User: The target is YdeE, a predicted transcriptional regulator from Alkalibacterium, perhaps only one domain of it. The binder is a nanobody, and residues are numbered sequentially along each chain.

Target: MEYRIVEREAVTLLARVDQFPSEAITDPEKVSYTIPDFWKKSMESGVMQVLEKHAATSDIYGACTPISQEKGTFEFGIGVRHDGSGIPDGYQLWTISSPQWAVFKCIGTDPSSVSETWDMINREFEEQSGYKMLEETDYEFYPEEKEANVFCELWVPVEKQPN
Starting nanobody: QVQLQESGGGSVQAGGSLTLSCAASGYLSKGSALGWFRQAPGKENEGVAAIDNLLGFITYADSVKGRFTISRDNAKDTVYLRMNSLKPEDTAIYYCASGRSLAISLENVKYWGQGTQVTVSS

Backbone model:
């Protein structure tokens, strides 16, 4: 499994956010409204145009909060790095940070690469790397300049474990 | 500036197949979509299919679902419309279009191609 360790300043996103039951990740066939449905609806309704208008860069983020065990829910946000302009109705600011990030390339041309990459991360990463994945916001990263045969990057918050 | 170049139009018997292609050049924003519209003789322009430039989500008009397939070659910014089980009512000028969003509506279109004729004879 290939990955890189990156240090990055906190990023403030302008985001369109929705709340999902934990089953949207753990058992998606049992929910009627999925994260892919949220993406598609957002793309159909002009959300991406609004985000682009307030973006400092053309990178796109799909950010996922950890599951709240008390509520059995999490939030997912489609966002851009905020350029400091106004905040349109129905959008919010999200500030995301971690001391370190493990960055994985989702190899392929379609969204199935994301779930496949997560499957490998969950199976192998902590055992092989010397890092622990933190229960903090992670994100899918769609950079301005796309690498051939890379669908997106997964940015997972991590910390190094003592020997 | 975005330029759109269609190809693949022509004449075919009912029940036949054709594949249209559209080569896009210039900057395509991640939030935009490429797609197809058509105008049949004496009718208004209607959306046929679109695919978004970021994740590859697809929208089809109800009249073509199950018969037409849109796809994209990400390496070349080229979009294809594979049309199967063609009917005489599919006869139209087909336009490649670049839209601001995945919606297949005329108000979202920013750039048009020149059009390519598809004729389906009975």

Every structure and every verdict on binding here is computed from a modelled interface, not measured. First change: G31F, in CDR1. Gly31 has only slight contact with the target's Met48. Would the nanobody bind better or worse with Phe there?

Reply: Better, and by a large margin, according to the prediction. Phe31 packs against the target's Met48, Leu51, Glu52, Ser58, Ile60 and Val80, and the neighbouring Lys30 gains an H-bond to the backbone of Ser58. Glycine has no side chain to offer, so the likely reason is that a large aromatic ring now covers a mostly greasy patch. G31F is kept.

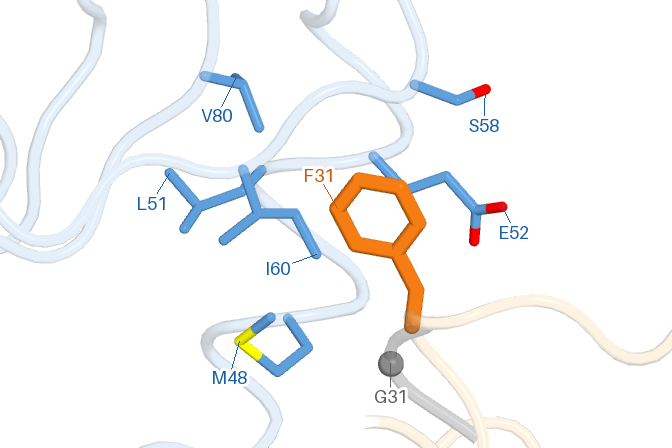
Close-up of G31F, with the old residue in gray, the new one in orange and the target's Met48, Leu51, Glu52, Ser58, Ile60 and Val80 in blue. In every panel, a dashed line is a polar contact in that particular model; some don't hold up in repeat predictions, and the text doesn't count them.

User: Next, Y27L/S29I/D52N/I58V on that design. Tyr27 lightly touches the target's Ser58 and Glu144, Ser29 H-bonds to Glu52, Asp52 packs on Met43, and the backbone of Ile58 H-bonds to Lys40. Could this cost the binder some of its grip?

Reply: Yes, the grip is predicted to loosen severely. The model finds no placement it trusts, so there are no new contacts to read. One plausible factor is S29I, since isoleucine's side chain cannot H-bond to Glu52, but four changes came together and none can be singled out. The best design so far remains the one with Phe31.

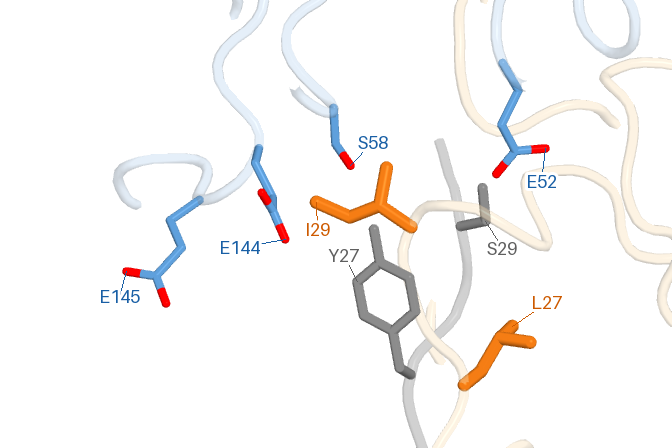
Close-up of Y27L and S29I, with the variant laid onto the earlier design's pose, near the target's Glu52, Ser58, Glu144 and Glu145.

User: Then K30R/S32N/K110E. Lys30 H-bonds to the backbone of the target's Ser58 and Glu144 and packs on Ile60. Ser32 and Lys110 have no steady contact. Claim: this variant and the best design so far bind about equally. True or false?

Reply: True, they are predicted to be about equal. Arg30 packs on the target's Ser58 and Ile60 and H-bonds to the backbone of Tyr142 and Pro143. Asn32 only grazes Gln49, and Glu110 still touches nothing steadily. Arginine keeps lysine's positive charge and its ability to H-bond, which may be why so little changes. The set is not carried forward.

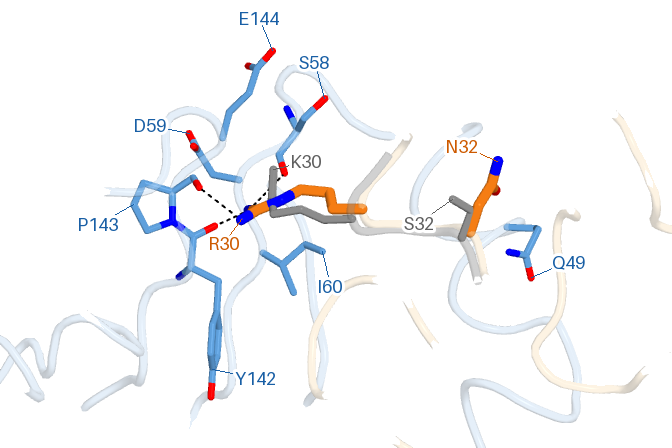
Close-up of K30R and S32N beside the target's Gln49, Ser58, Asp59, Ile60, Tyr142, Pro143 and Glu144.

User: So Lys30 stays. Now F31S/D52R/F57T/R100K. Phe31 has the broad packing you described, Asp52 packs on the target's Met43, Phe57 on Pro36, Trp39, Lys40 and Met43, and Arg100 on Gln49. Gain, loss or no change?

Reply: Loss, and a large one by the prediction. No reliable pose emerges, so the new contacts are unknown. Two big aromatic side chains give way to small polar ones, which probably strips away greasy contact, though the four changes cannot be separated. The best design so far is unchanged.

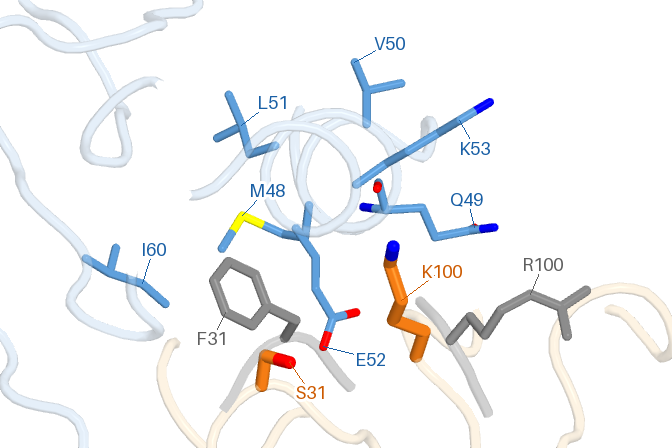
Close-up of F31S and R100K, with the variant laid onto the earlier design's pose, near the target's Met48, Gln49, Val50, Leu51, Glu52, Lys53 and Ile60.

User: What about F31I/D52S/S101I/A103T? Besides Phe31 and Asp52, this alters two CDR3 residues with faint contacts: Ser101 near the target's Met43 and Gly46, and Ala103 near Met43 and Glu44. Would it bind better or worse?

Reply: Worse, by a wide margin in the prediction. Again the model cannot place the variant with confidence. Isoleucine is greasy but smaller than phenylalanine and not aromatic, so it may fill the site at position 31 poorly. That is only a guess while three other changes are present. Nothing is kept.

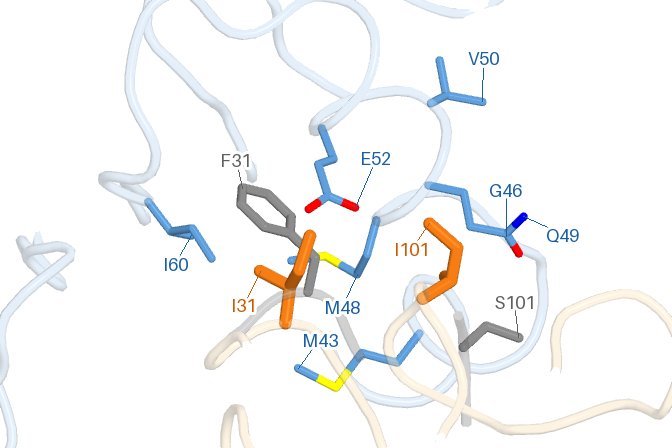
Close-up of F31I and S101I, with the variant laid onto the earlier design's pose, near the target's Met43, Gly46, Met48, Gln49, Val50, Glu52 and Ile60.

User: Consider F31I/L54F/A103V. Leu54, in CDR2, packs on the target's Trp39, Met43, Ile60 and Tyr142; Phe31 and Ala103 touch what they did before. Could this cost some grip?

Reply: Yes, the predicted grip is far weaker. This time there is a pose, but the binder has shifted. Ile31 packs on the target's Trp39, Ile60 and Tyr142, Phe54 on Trp39, Tyr142 and Phe151, and Val103 has no steady contact. Ser29 loses its H-bond to Glu52. Swapping the sizes of two greasy side chains may have upset the fit, but the changes' separate effects are unknown. The best design so far stands.

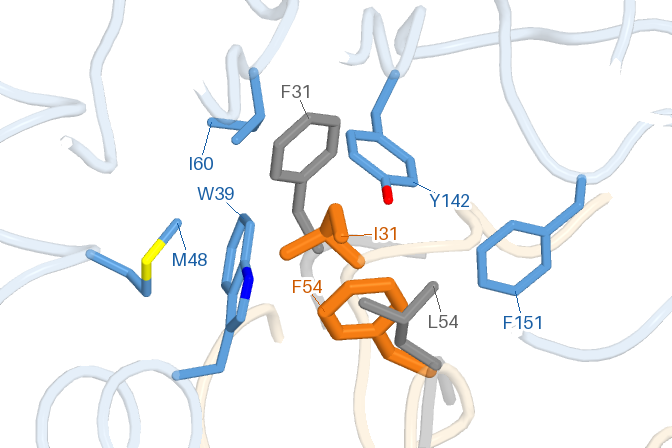
Close-up of F31I and L54F, with the old binder laid onto the new pose, near the target's Trp39, Met48, Ile60, Tyr142 and Phe151.

User: Now one change alone: F31L, replacing the Phe that packs on the target's Met48, Leu51, Glu52, Ser58, Ile60 and Val80. Claim: the two designs bind about equally. True or false?

Reply: False; the variant is predicted to bind far worse. It has no trustworthy pose, so its contacts can't be compared. As a single change, though, it isolates position 31: greasiness alone does not seem to suffice, and the ring's extra size or aromatic character probably matters. Phe31 stays.

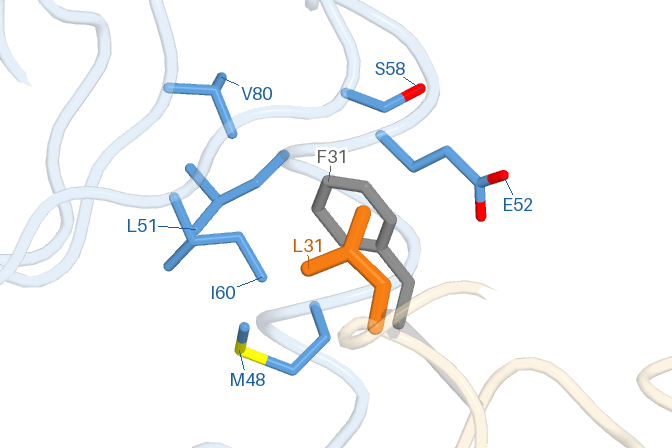
Close-up of F31L beside the target's Met48, Leu51, Glu52, Ser58, Ile60 and Val80.

User: Back to position 30, with K30R/S32N/I58T. Lys30 H-bonds to the backbone of the target's Ser58 and Glu144 and packs on Ile60, Ser32 touches nothing steadily, and Ile58 uses its backbone to H-bond to Lys40. Gain, loss or no change?

Reply: Gain, a plain one in the prediction. Arg30 packs on the target's Ser58, Ile60, Tyr142 and Glu144 and H-bonds to the backbone of Tyr142 and Pro143. Asn32 lightly touches Glu52, and Thr58 keeps the same backbone H-bond to Lys40. K30R and S32N were about neutral alongside K110E, so I58T may help, or K110E may have hidden a benefit. The contacts don't settle which. All three changes are kept.

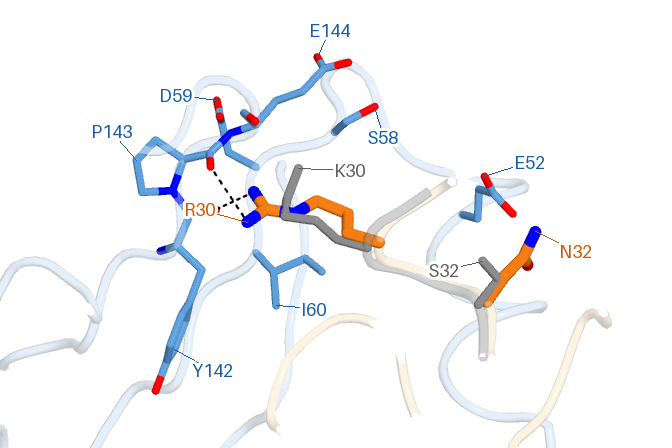
Close-up of K30R and S32N beside the target's Glu52, Ser58, Asp59, Ile60, Tyr142, Pro143 and Glu144.

User: On this new best design, try F31H. Phe31 still packs on the target's Met48, Leu51, Glu52, Ser58, Ile60 and Val80. Better or worse?

Reply: Far worse, the model predicts. His31 still packs on Met48, Glu52 and Ile60 but loses Leu51, Ser58 and Val80. Histidine is aromatic too, but smaller and more polar, which probably suits this greasy patch less. Phe31 stays.

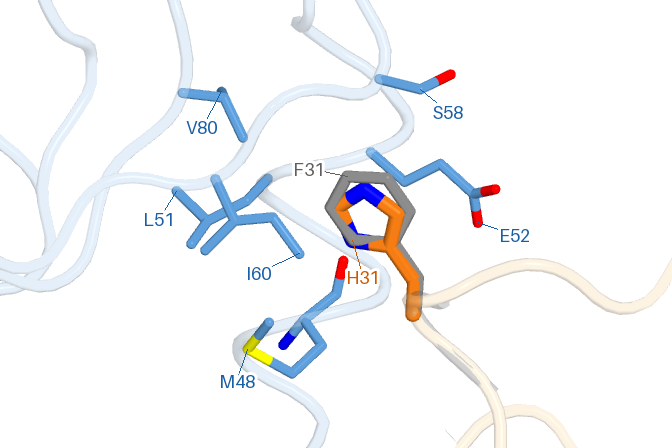
Close-up of F31H beside the target's Met48, Leu51, Glu52, Ser58, Ile60 and Val80.

User: F31L was tried when residue 30 was Lys. With Arg30 in place, and Phe31 making the same contacts, could F31L still cost some grip?

Reply: Yes, the predicted loss is again large. Leu31 keeps the target's Met48, Glu52 and Ile60 but not Leu51, Ser58 or Val80. Nearby, Ser29 loses its H-bond to Glu52, and Arg30 now sits close to Lys146, two like charges. The smaller side chain probably covers less of the patch. The best design so far does not change.

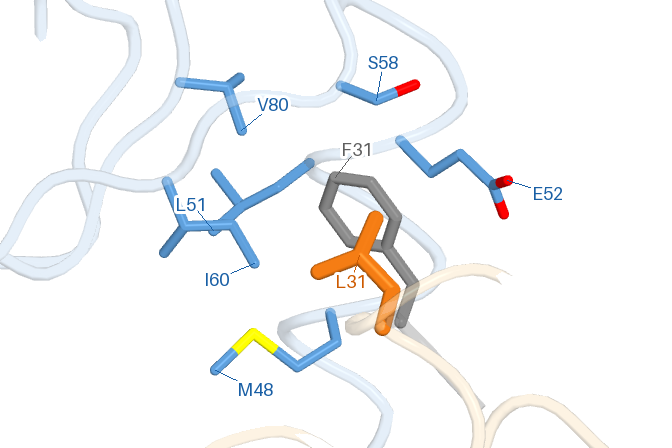
Close-up of F31L in the Arg30 design, beside the target's Met48, Leu51, Glu52, Ser58, Ile60 and Val80.

User: Next, Y27N/S29Y/L55Y. Tyr27 grazes the target's Ser58 and Glu144, Ser29 H-bonds to Glu52, and Leu55 packs on Trp39, Met43, Tyr142 and Phe151. Claim: this variant matches the best design so far. True or false?

Reply: False; it is predicted to bind far worse. The binder shifts. Tyr55 packs on the target's Pro36, Trp39 and Pro111, Tyr29 packs on Ser58 and Glu144 and H-bonds to the backbone of Ser58, and Asn27 barely meets Glu144 and Glu145. Phe31 loses Glu52, Ser58 and Val80. Tyrosine is bulkier than leucine and may not fit at position 55, but S29Y could equally be to blame. None is kept.

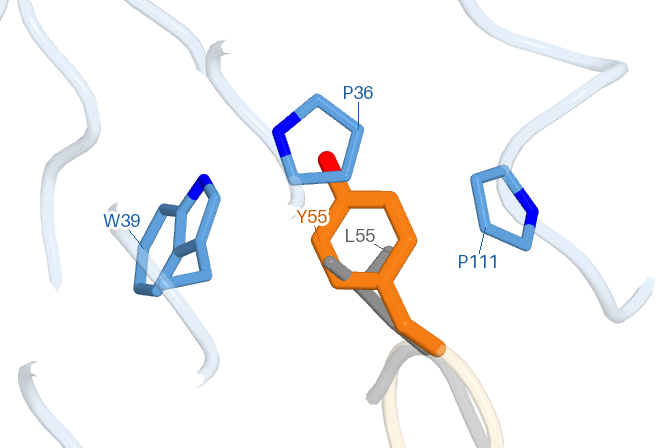
Close-up of L55Y, with the old binder laid onto the new pose, near the target's Pro36, Trp39 and Pro111.

User: And R30T/D52G/L54F/T58L? Arg30 has its packing and backbone H-bonds around the target's Tyr142 and Pro143, Asp52 packs on Met43, Leu54 on Trp39, Met43, Ile60 and Tyr142, and Thr58's backbone H-bonds to Lys40. Gain, loss or no change?

Reply: Loss, again predicted to be large. The model offers no dependable pose. R30T swaps a long, charged side chain for a short, neutral one, which probably gives up reach, but with four changes at once that remains a suspicion. The best design so far holds.

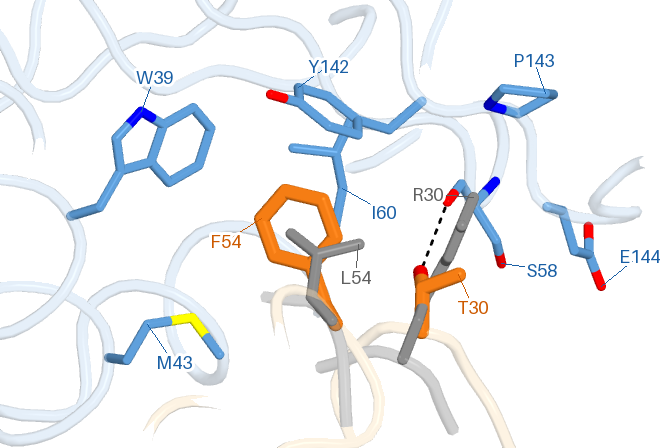
Close-up of R30T and L54F near the target's Trp39, Met43, Ser58, Ile60, Tyr142, Pro143 and Glu144.

User: Take L34M/D52S/F57L/L106E. Leu34 and Leu106 have no steady contact, Asp52 packs on the target's Met43, and Phe57 on Pro36, Trp39 and Lys40. Better or worse?

Reply: Much worse, by the prediction, although many contacts survive. Ser52 still packs on Met43, and Leu57 packs on Trp39, Lys40 and Met43 but loses Pro36. Met34 and Glu106 touch nothing steadily. Arg100 even gains a salt bridge with the target's Glu52, while Arg30 loses its H-bond to the backbone of Tyr142. The contacts don't clearly explain so large a drop. No change is carried forward.

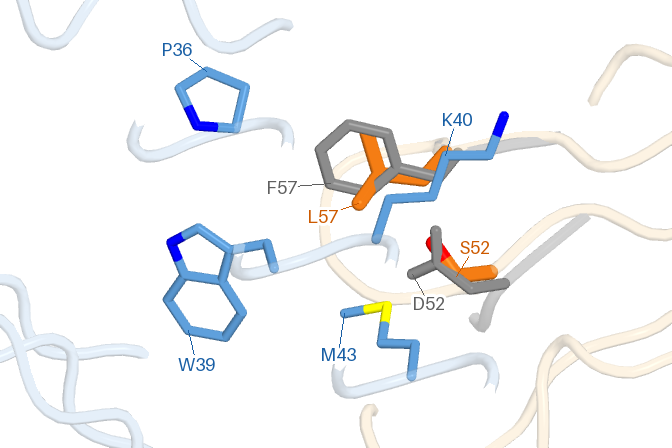
Close-up of D52S and F57L beside the target's Pro36, Trp39, Lys40 and Met43.

User: Now four CDR3 changes: R100L/S101I/S105E/L106E. Arg100 packs on the target's Gln49, Ser101 H-bonds to the backbone of Met43, and Ser105 and Leu106 have no steady contact. Could this cost some grip?

Reply: No, the grip is predicted to tighten, plainly. Ile101 now packs on the target's Gln49, Leu100 only brushes it, and Phe31 adds a backbone H-bond to Gln49. Glu105 and Glu106 remain without steady contact. Ile101's greasy bulk may compensate for the lost H-bond, but the share of each change is unknown. All four are kept.

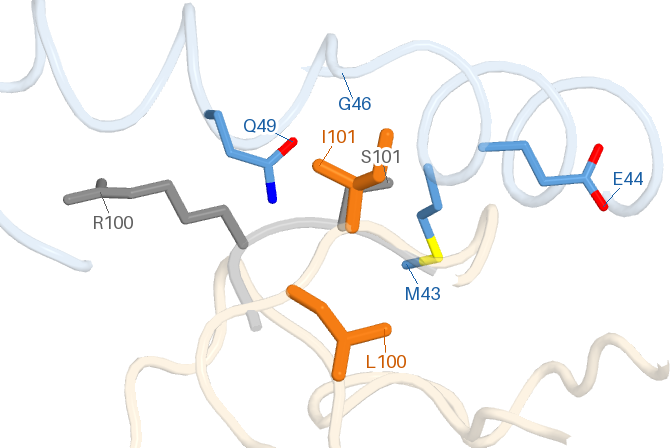
Close-up of R100L and S101I beside the target's Met43, Glu44, Gly46 and Gln49.

User: From there, L54A/I101F/L102Y. Leu54 packs on the target's Trp39, Met43, Ile60 and Tyr142, Ile101 on Gln49, and Leu102 on Met43 and Glu44. Claim: it binds about as well as the best design so far. True or false?

Reply: False; it is predicted to bind far worse. Ala54 only skims Met43, Ile60 and Tyr142, Phe101 has no steady contact, and Tyr102 packs on Met43 and Met48. The H-bonds from Ser29 to Glu52 and Thr59 to Glu44 disappear, as does Phe31's backbone H-bond to Gln49. Alanine is probably too small to replace leucine's greasy contact, though the other two changes may contribute. The best design so far is unchanged.

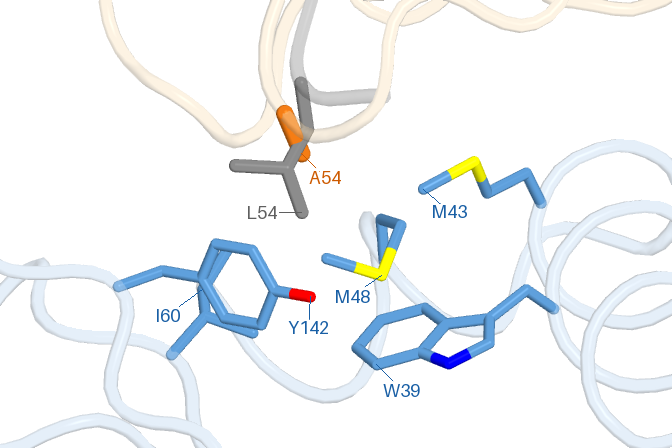
Close-up of L54A beside the target's Trp39, Met43, Met48, Ile60 and Tyr142.

User: Last question on changes: R30Y/F31R/L55H/A103N. Arg30 packs on the target's Tyr142 and H-bonds to the backbone of Ser58, Tyr142 and Pro143. Phe31 has its broad packing and backbone H-bond to Gln49, Leu55 packs on Trp39, Met43, Tyr142 and Phe151, and Ala103 on Glu44. Gain, loss or no change?

Reply: Loss, and a large one in the prediction. Arg31 keeps the backbone H-bond and adds H-bonds to the backbone of Thr57 and Ser58, but no longer packs on Leu51, Ile60 or Val80. Tyr30 packs on Tyr142 and Lys146, His55 H-bonds to Tyr142, and Asn103 barely touches Glu44. A charged side chain probably suits the greasy patch badly, though the four effects can't be separated. Nothing is kept.

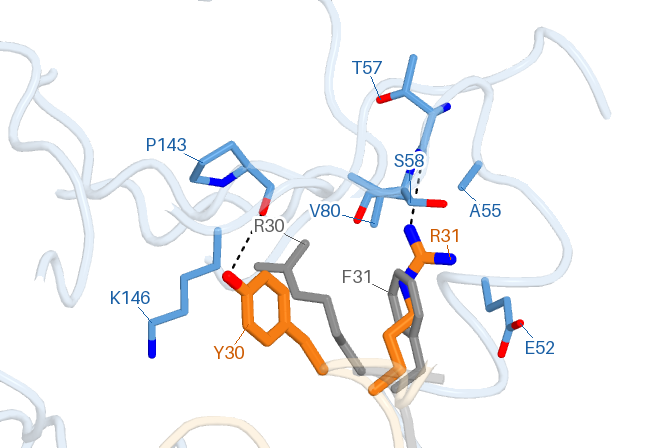
Close-up of R30Y and F31R near the target's Glu52, Ala55, Thr57, Ser58, Val80, Pro143 and Lys146.

User: Which design is best overall?

Reply: The one carrying G31F, K30R/S32N/I58T and R100L/S101I/S105E/L106E. It is predicted to bind far better than the start, with a confidently modelled interface.

Final nanobody: QVQLQESGGGSVQAGGSLTLSCAASGYLSRFNALGWFRQAPGKENEGVAAIDNLLGFTTYADSVKGRFTISRDNAKDTVYLRMNSLKPEDTAIYYCASGLILAIEEENVKYWGQGTQVTVSS

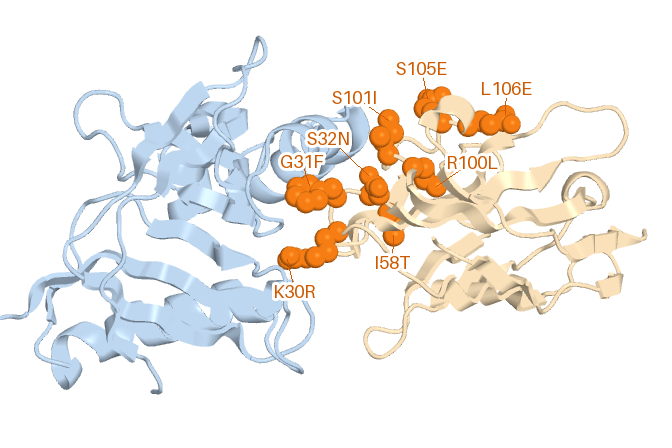
The whole final complex, with the target in pale blue, the nanobody in pale orange and the side chains that differ from the start as orange spheres.

User: What does this target want from a binder?

Reply: The predictions favor a large, greasy aromatic at position 31, over the target's Met48, Leu51, Ile60 and Val80. This is the firmest lesson: Leu and His each fail there as single changes, and Ser, Ile and Arg appear only in losing sets.

At position 30, a long, positively charged side chain suits the target's Ser58, Tyr142 and Pro143; Lys and Arg both serve, while Thr and Tyr appear only in losing sets.

In CDR2, keep Leu54 and Leu55 against Trp39, Met43 and Tyr142, and Phe57 against Pro36, Trp39 and Lys40. Every set that altered them lost, but none isolates them. The same caution covers Asp52 on Met43 and Ser29's H-bond to Glu52. Thr59's H-bond to Glu44 is worth preserving too, though position 59 was never changed.

In CDR3, a mid-sized greasy residue at 101 looks favorable near Gln49, as part of a winning set. Leu102 and the small Ala103 are best left alone, on similarly tentative evidence.

Above all, avoid shrinking Phe31 or making it polar, and be wary of altering several contact residues at once.